The target was small ribosomal subunit protein bS6 from Chloroflexota.

Target sequence: MASNSVKEGPKVEDKQLRDYELVFIVSPEVGEEALEAIVGSVKQFITDKGGVISDEERWGKRRLAYPIKRFREGNYVLTRFKMKPAWSKELEANLKIAEGILRHLLVRLDS

Starting binder: NKLSEEEAQGLRVLLTEEKMLRKQAGIDGAEFKSIGRMLKEMLASGEAKDEAIEALKKVAKKADEADDDEENMKMLLNAIIDALEKVIANQ

The two are predicted to dock like this:
Amino acid sequence: MASNSVKEGPKVEDKQLRDYELVFIVSPEVGEEALEAIVGSVKQFITDKGGVISDEERWGKRRLAYPIKRFREGNYVLTRFKMKPAWSKELEANLKIAEGILRHLLVRLDS
Amino acid sequence: NKLSEEEAQGLRVLLTEEKMLRKQAGIDGAEFKSIGRMLKEMLASGEAKDEAIEALKKVAKKADEADDDEENMKMLLNAIIDALEKVIANQ
Repeated sequence: MASNSVKEGPKVEDKQLRDYELVFIVSPEVGEEALEAIVGSVKQFITDKGGVISDEERWGKRRLAYPIKRFREGNYVLTRFKMKPAWSKELEANLKIAEGILRHLLVRLDS
Repeated sequence: NKLSEEEAQGLRVLLTEEKMLRKQAGIDGAEFKSIGRMLKEMLASGEAKDEAIEALKKVAKKADEADDDEENMKMLLNAIIDALEKVIANQ
């Protein structure tokens, strides 16, 4: 019956903010202004989708244990935030194609 | 062996690289899962015990002898071992 199938109301997980941690590595070739612009655009995406930035850590330029795209070092940025899970795939897609981001890792902390 | 703040941060970076490499390469090898778990436990406790370091060296050696490893994984393992040996040397 169609009315009984709608007892499956809106997915609660998709409507609730969940805790996430994102680490991304920025190319050592970008200058400080470009680095801040990249970090800002990541935070802007999150806030534009109704998310909330909880914390940010700058791990600084670090030697990589193995090369990424021929670079042997990169700038590590950690961002902790709350966001609806529905936006995680779009965030990852944007990070994958972002100029200057060598690699990223998005982790949902409550899963 | 208590971890200094800088030593803990170095291990946190290596754990992050391990997670990134496993996700990208789809690696499910038990030896790498053990390495990640051990690094996470050391970071949570703030200590790197000698027996845990020796266990990590044995896991890394077995992984290095396997023919299923990529060069990037071998480089990561060596960086982890080197970082842990420096923790011991700084005691």

Every structure and every effect on binding described here came from computation, not from an experiment.

## Design 1

V13S + E17D + K23F left the binder a much weaker predicted binder, with no reliable placement on the target. In helix 1, V13 had touched target W59, R62 and Y76, E17 had hydrogen-bonded to the target's A65 backbone, and K23 had paired with target E92. Phenylalanine cannot form that salt bridge, and the other replacements offered less reach. The starting binder remained the parent sequence.

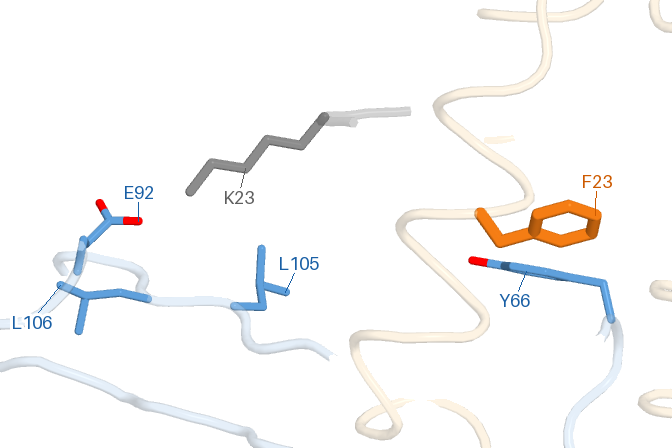
K23F overlaid on the parent pose near target E92 and L105, with the old side chain gray, the new one orange and target residues blue. In every panel, a dashed line is a polar contact in that particular model; the text counts only contacts that most of the models share.

## Design 2

In the K19R + N72D + L76Y variant, predicted recognition was far poorer than in the parent sequence, and the docking was uncertain. K19 had rested against target L105, while in helix 4, N72 had met target Y66 and L76 had grazed target A65. New charge or bulk may have suited that loop badly.

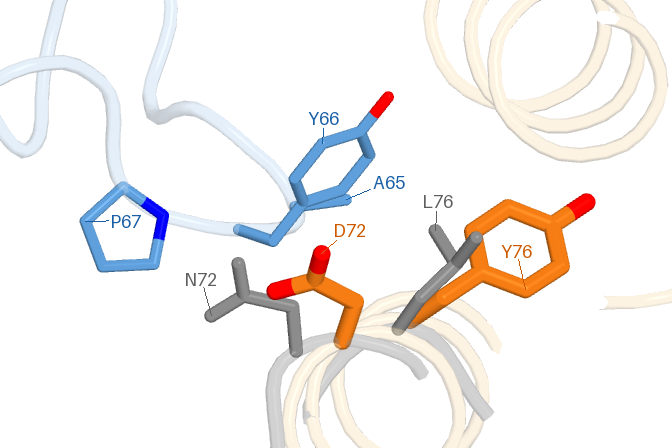
N72D and L76Y beside target A65, Y66 and P67.

## Design 3

Adding T16L + E17I + M20F was expected to make binding much weaker, and no dependable complex emerged. T16 had contacted target V23, and M20 had nestled among target V23, I25, R103, H104 and L105. A rigid ring might fit there less well than flexible methionine, and isoleucine lacked E17's hydrogen-bonding group.

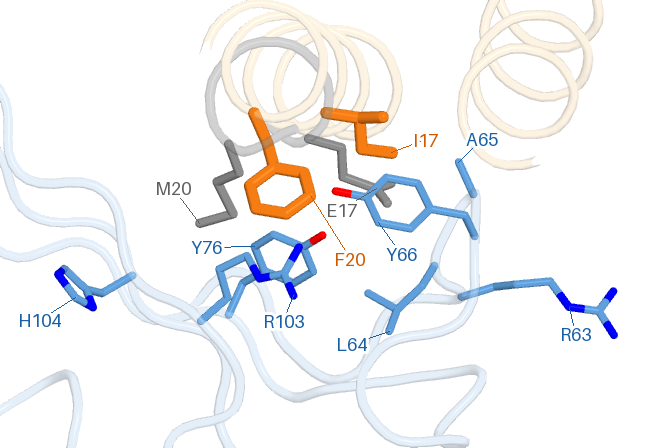
M20F and E17I overlaid on the parent pose near target A65, Y66, R103 and H104.

## Design 4

The modelled interaction of T16S + N72I + M75F lost a great deal of strength against the parent sequence, leaving its position unresolved. Serine removed a methyl group near target V23. The other swaps reshaped the helix 4 surface, where N72 had met target Y66 and M75 had met target Y66 and P67.

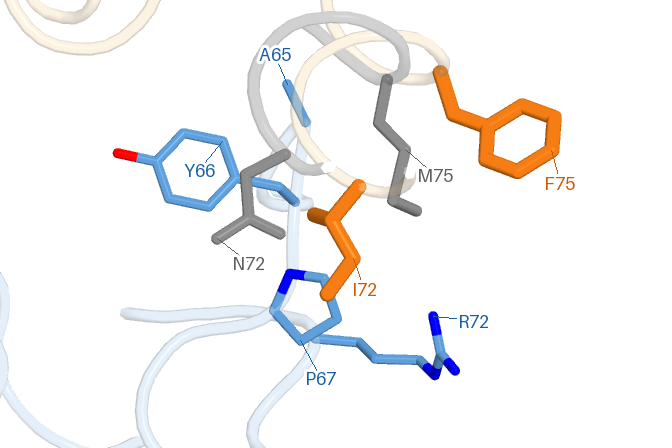
M75F and N72I overlaid on the parent pose near target Y66 and P67.

## Design 5

Q9P + A79L made for a far weaker predicted binder, with no trustworthy pose. Q9 had lain against target W59, and A79 against target A65. Proline could have distorted helix 1, or leucine could have crowded a spot that accommodated alanine.

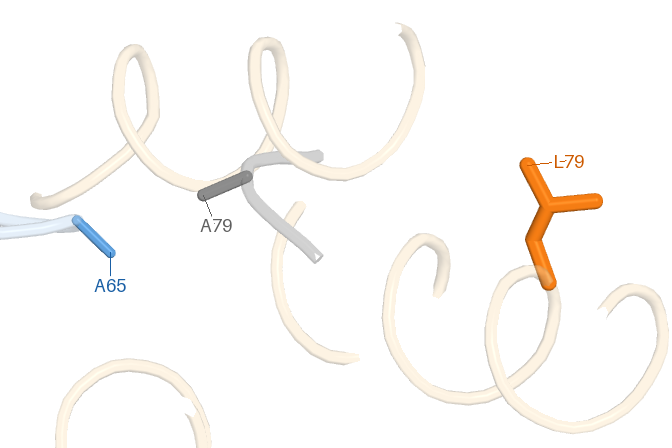
A79L overlaid on the parent pose beside target A65.

## Design 6

With L21F + N72R + A79Y, computed recognition was much poorer than in the parent sequence, and the binder could not be placed reliably. L21 and N72 had touched target Y66, with A79 at neighboring target A65. All the replacements were larger, so crowding along this loop was plausible.

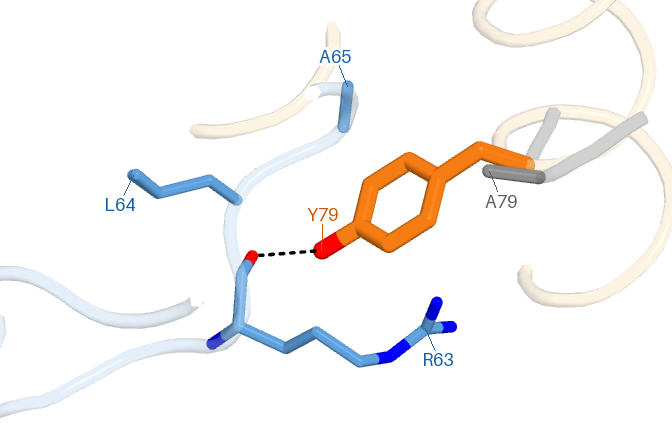
A79Y near target R63, L64 and A65.

## Design 7

Adding Q9V + T16S + L21P was predicted to weaken binding sharply, and gave no convincing complex. The original residues had contacted target W59, V23 and Y66, respectively. Besides shortening these side chains, the swaps put a proline within helix 1, which may have disrupted its backbone hydrogen bonds.

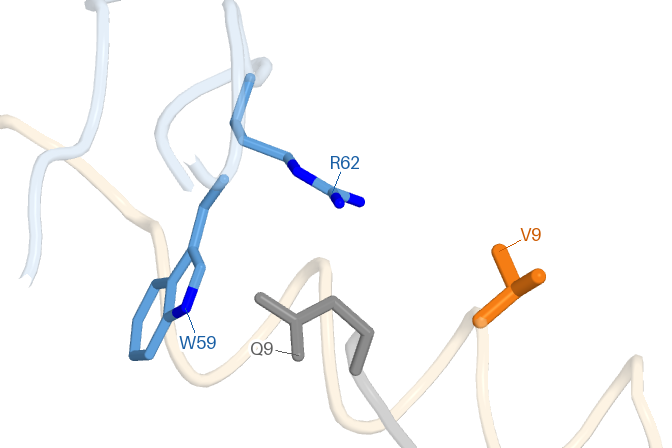
Q9V overlaid on the parent pose near target W59 and R62.

## Design 8

The predicted interaction of Q9E + M20W + N72I fell far below that of the parent sequence, with its geometry in doubt. Glutamate brought charge beside target W59, and isoleucine removed an amide beside target Y66. Tryptophan may have been too bulky for M20's site around target I25 and L105.

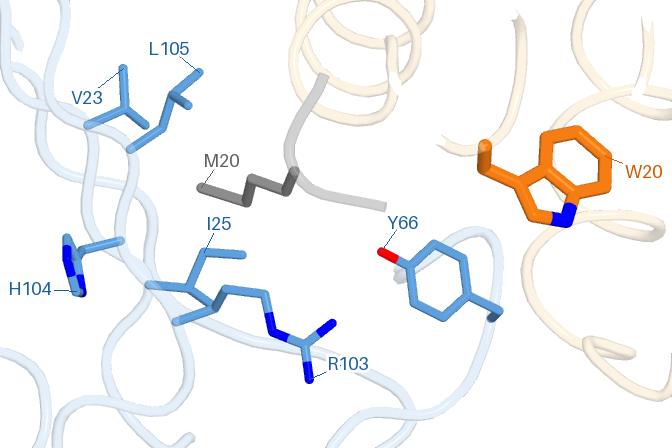
M20W overlaid on the parent pose among target V23, I25, R103, H104 and L105.

## Design 9

R12M + V13H + L21W left a much weaker binder in the prediction, without a settled pose. R12 had only brushed target W59. Rings replaced V13, between target W59, R62 and Y76, and L21, against target Y66, possibly overfilling those spaces.

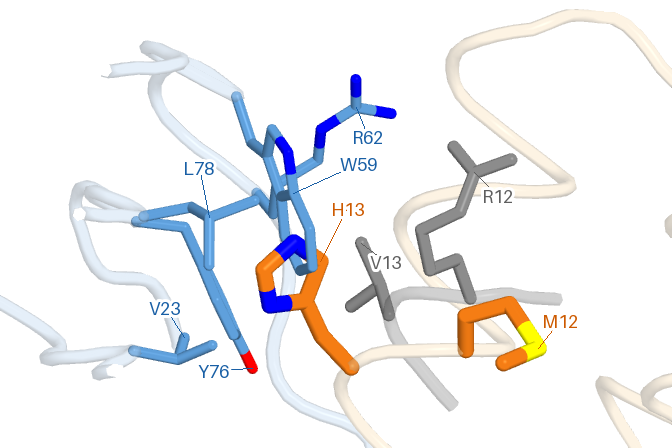
V13H and R12M overlaid on the parent pose near target W59, R62 and Y76.

## Design 10

In the K23R + L76F variant, predicted recognition was far poorer than in the parent sequence. R23 kept the salt bridge to target E92, touched target L105 and hydrogen-bonded to the target's L106 backbone, while F76 merely skimmed target A65 and Y66. Elsewhere, binder E17 gained a hydrogen bond to target Y76, M20 lost target V23, and R12 paired with target E57 but approached the like-charged target R80. These contacts did not explain so large a drop.

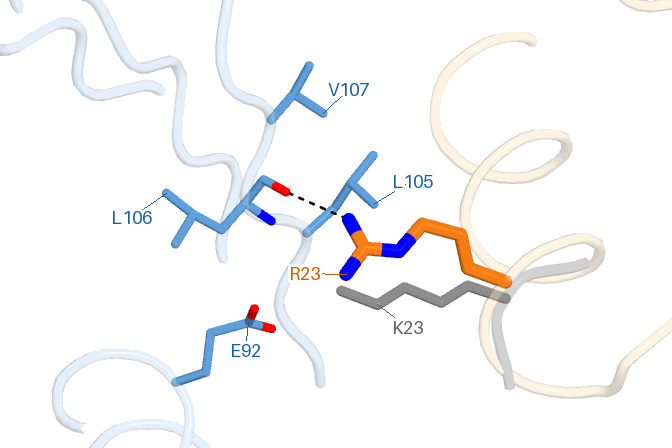
K23R beside target E92, L105 and L106.

## Design 11

Adding V13A + E17Q + D69S made predicted binding tighter, and this became the parent sequence. A13 kept target W59 and Y76 but no longer reached target R62, which binder Q9 now touched and hydrogen-bonded to. Q17 retained E17's contacts with target L64 and A65 and added hydrogen bonds to target Y66, including its backbone. An amide can both donate and accept hydrogen bonds, which probably suited this loop's exposed backbone.

Binder T16 also gained target Y76, while M20 lost target V23 and M75 lost target P67. Loop position 69 made no lasting target contact before or after. The gain could not be assigned to any single swap.

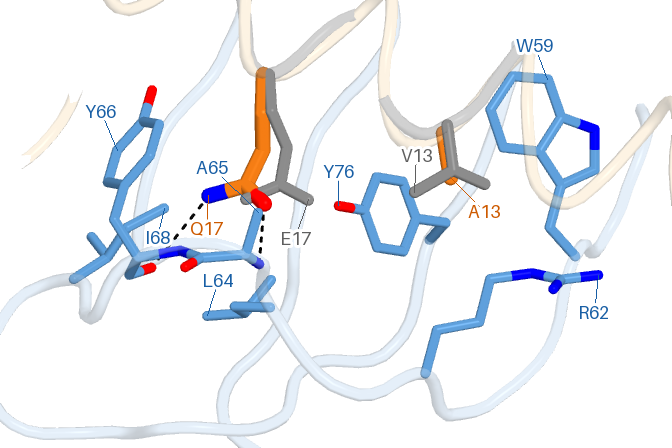
E17Q and V13A among target W59, R62, A65, Y66 and Y76.

## Design 12

The computed interaction of R12E + K19I + L21N lost much of the parent sequence's strength. E12 still touched target W59 but sat near target E21, a likely source of repulsion. I19 kept target L105, and N21 stayed against target Y66 without L21's backbone hydrogen bond. Binder T16 lost target Y76 and A79 lost target A65, although M20 gained target V23 and Q24 leaned on target R103.

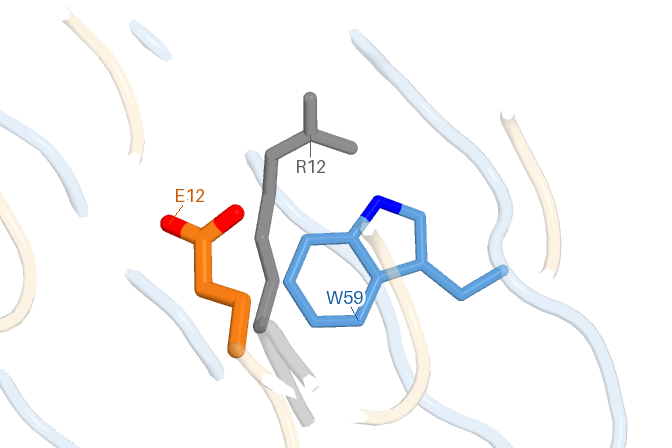
R12E beside target W59.

## Design 13

A13V + D68E left the binder much weaker by prediction. Valine regained target R62, but binder Q9 lost its contact and hydrogen bond with that arginine, and Q17 lost its hydrogen bond to the target's Y66 backbone. Since loop position 68 had no persistent target contact either way, valine's extra bulk was the likelier cause, though it was not tested alone.

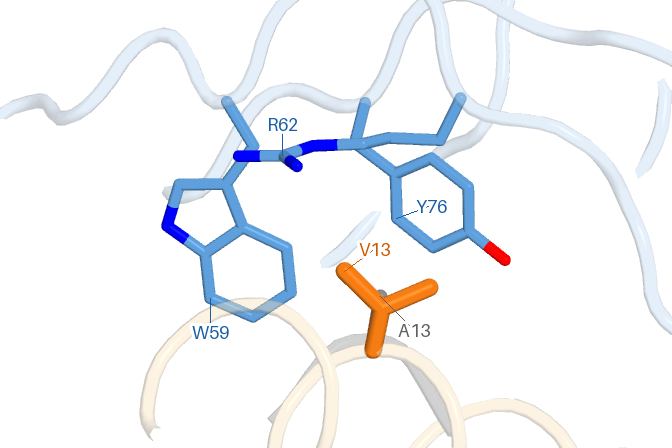
A13V among target W59, R62 and Y76.

## Design 14

For Q9W + T16Y + Q17L, modelled recognition was far poorer than in the parent sequence, with no credible docking. Large rings replaced Q9, at target W59 and R62, and T16, at target V23 and Y76. Leucine could not reproduce Q17's side-chain hydrogen bonds to the target's A65 and Y66 backbone.

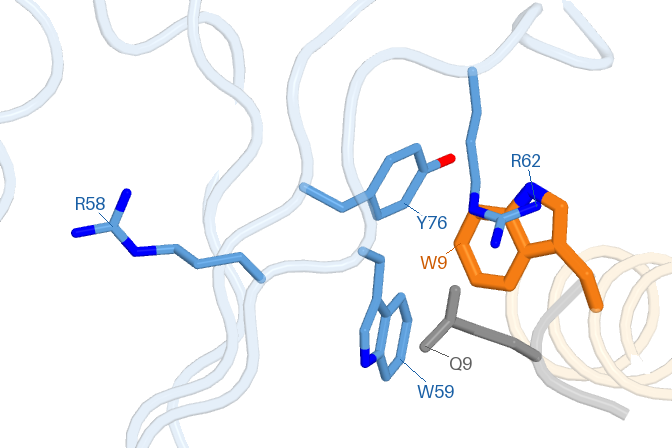
Q9W overlaid on the parent pose near target W59, R62 and Y76.

## Design 15

Adding M20S + N72L was expected to weaken binding greatly, and the placement became unreliable. Serine was probably too short and polar to fill M20's site among target I25, R103, H104 and L105, although the loss of N72's amide beside target Y66 could also have mattered.

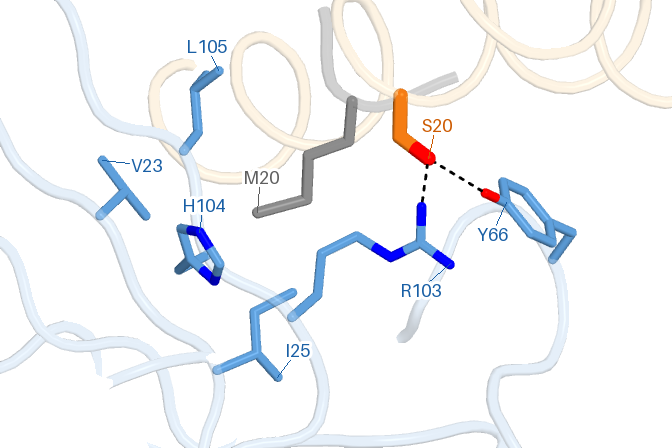
M20S facing target I25, R103, H104 and L105.

## Design 16

The predicted interaction of R12E + Q17F + N72L was far weaker than that of the parent sequence, and no clear pose was found. The swaps reversed a charge beside target W59 and removed both amides that had met target Y66. Losing Q17's hydrogen bonds was one plausible cause.

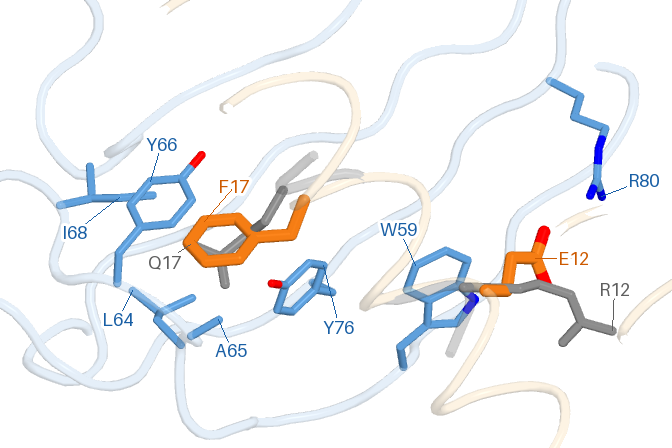
Q17F and R12E overlaid on the parent pose near target W59, A65 and Y66.

## Design 17

Q17N + M20W produced a much weaker predicted binder whose position stayed uncertain. Asparagine kept the amide but may have been too short to reach the target's A65 and Y66 backbone. Tryptophan again risked crowding the site at target I25 and L105.

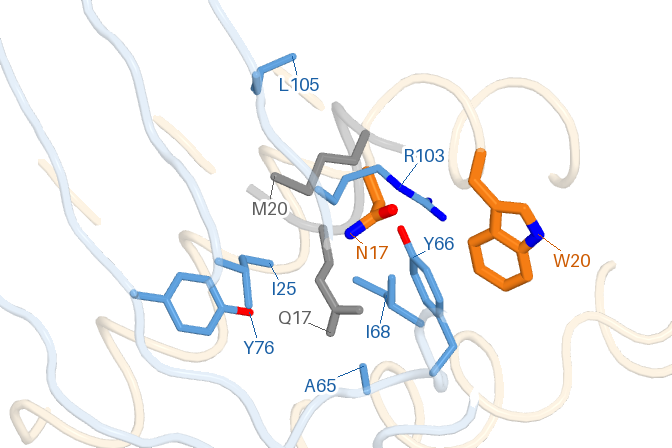
Q17N and M20W overlaid on the parent pose near target I25, A65, Y66 and L105.

## Design 18

In the Q9L + E18A variant, predicted recognition improved over the parent sequence, which it then replaced. L9 gave up Q9's contact and hydrogen bond with target R62 but stayed against target W59, a natural partner for a nonpolar side chain. Position 18 had no stable target contact in either form, though alanine may have steadied helix 1.

In helix 2, E31 now touched target Y66, and I35 touched target A65 and Y66. Meanwhile binder N72 and M75 left target Y66, and Q24 lost its hydrogen bond to target R103. Neither swap could take sole credit.

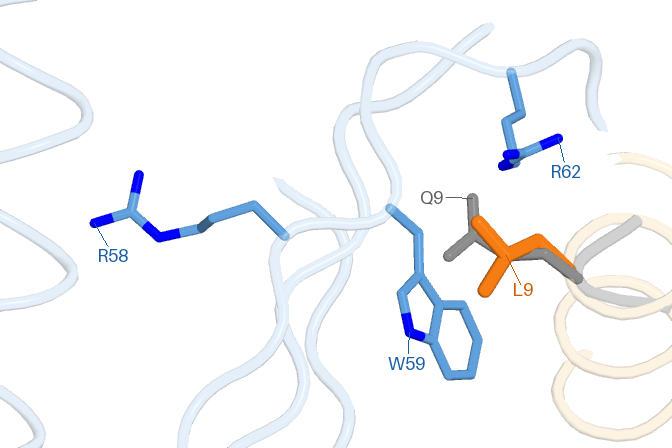
Q9L near target W59 and R62.

## Design 19

Adding R12Y + A13P made computed binding much weaker. Y12 kept target W59 and removed the like-charge pairing with target R80, but forfeited the salt bridge to target E57. P13 touched target W59, R62 and Y76, yet may have bent helix 1. Binder E6 lost its salt bridge to target R62, L9 lost target W59, and I35 lost target A65.

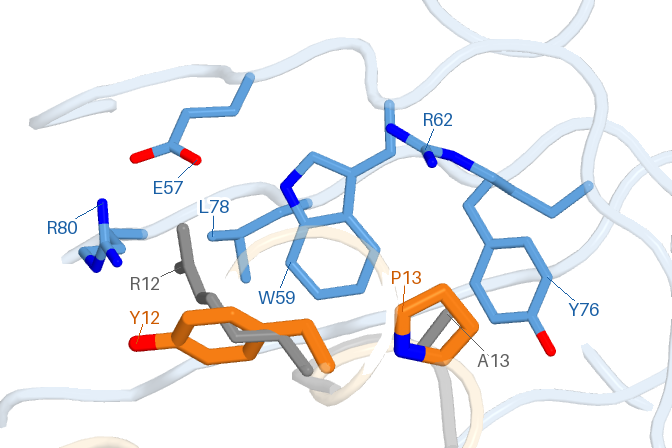
A13P and R12Y near target E57, W59, R62, Y76 and R80.

## What the predictions favored

The best overall was design 18, carrying Q9L + V13A + E17Q + E18A + D69S. It had a confidently modelled interface and far better predicted binding than the starting binder.

Final binder: NKLSEEEALGLRALLTQAKMLRKQAGIDGAEFKSIGRMLKEMLASGEAKDEAIEALKKVAKKADEADDSEENMKMLLNAIIDALEKVIANQ

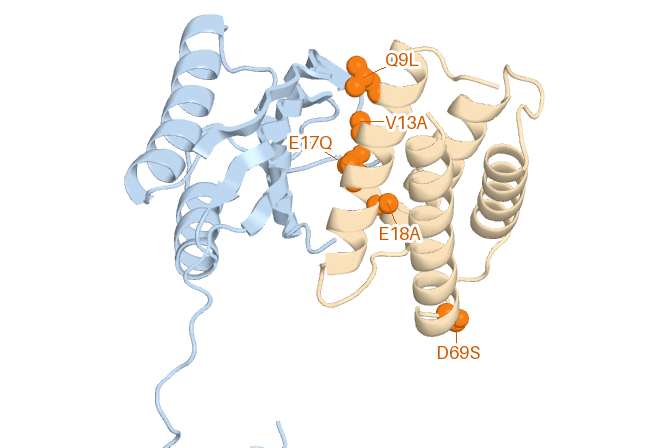
The final complex, with the target pale blue, the binder pale orange and side chains changed from the start as orange spheres.

Helix 1 carried most of the interface. The predictions favored leucine at binder position 9 against target W59, small alanine at 13 beside target W59 and Y76, and glutamine at 17 to hydrogen-bond with the target's A65 and Y66 backbone. They also retained compact T16 against target V23 and Y76, flexible M20 among target I25, R103, H104 and L105, K19 on target L105, and L21 on target Y66. Helix 2 added E31, I35 and M38 along the target's R63 to Y66 stretch. Complementary charges completed the site, with binder E6, R12, K23 and E41 pairing with target R62, E57, E92 and R63, respectively.

Because swaps always came in groups, the cautions are inferences. The predictions disfavored designs with proline in helix 1, an acid at 12, anything larger than alanine at 13, a shorter or nonpolar residue at 17, a ring or serine at 20, or added bulk where helix 4 faced target A65 and Y66.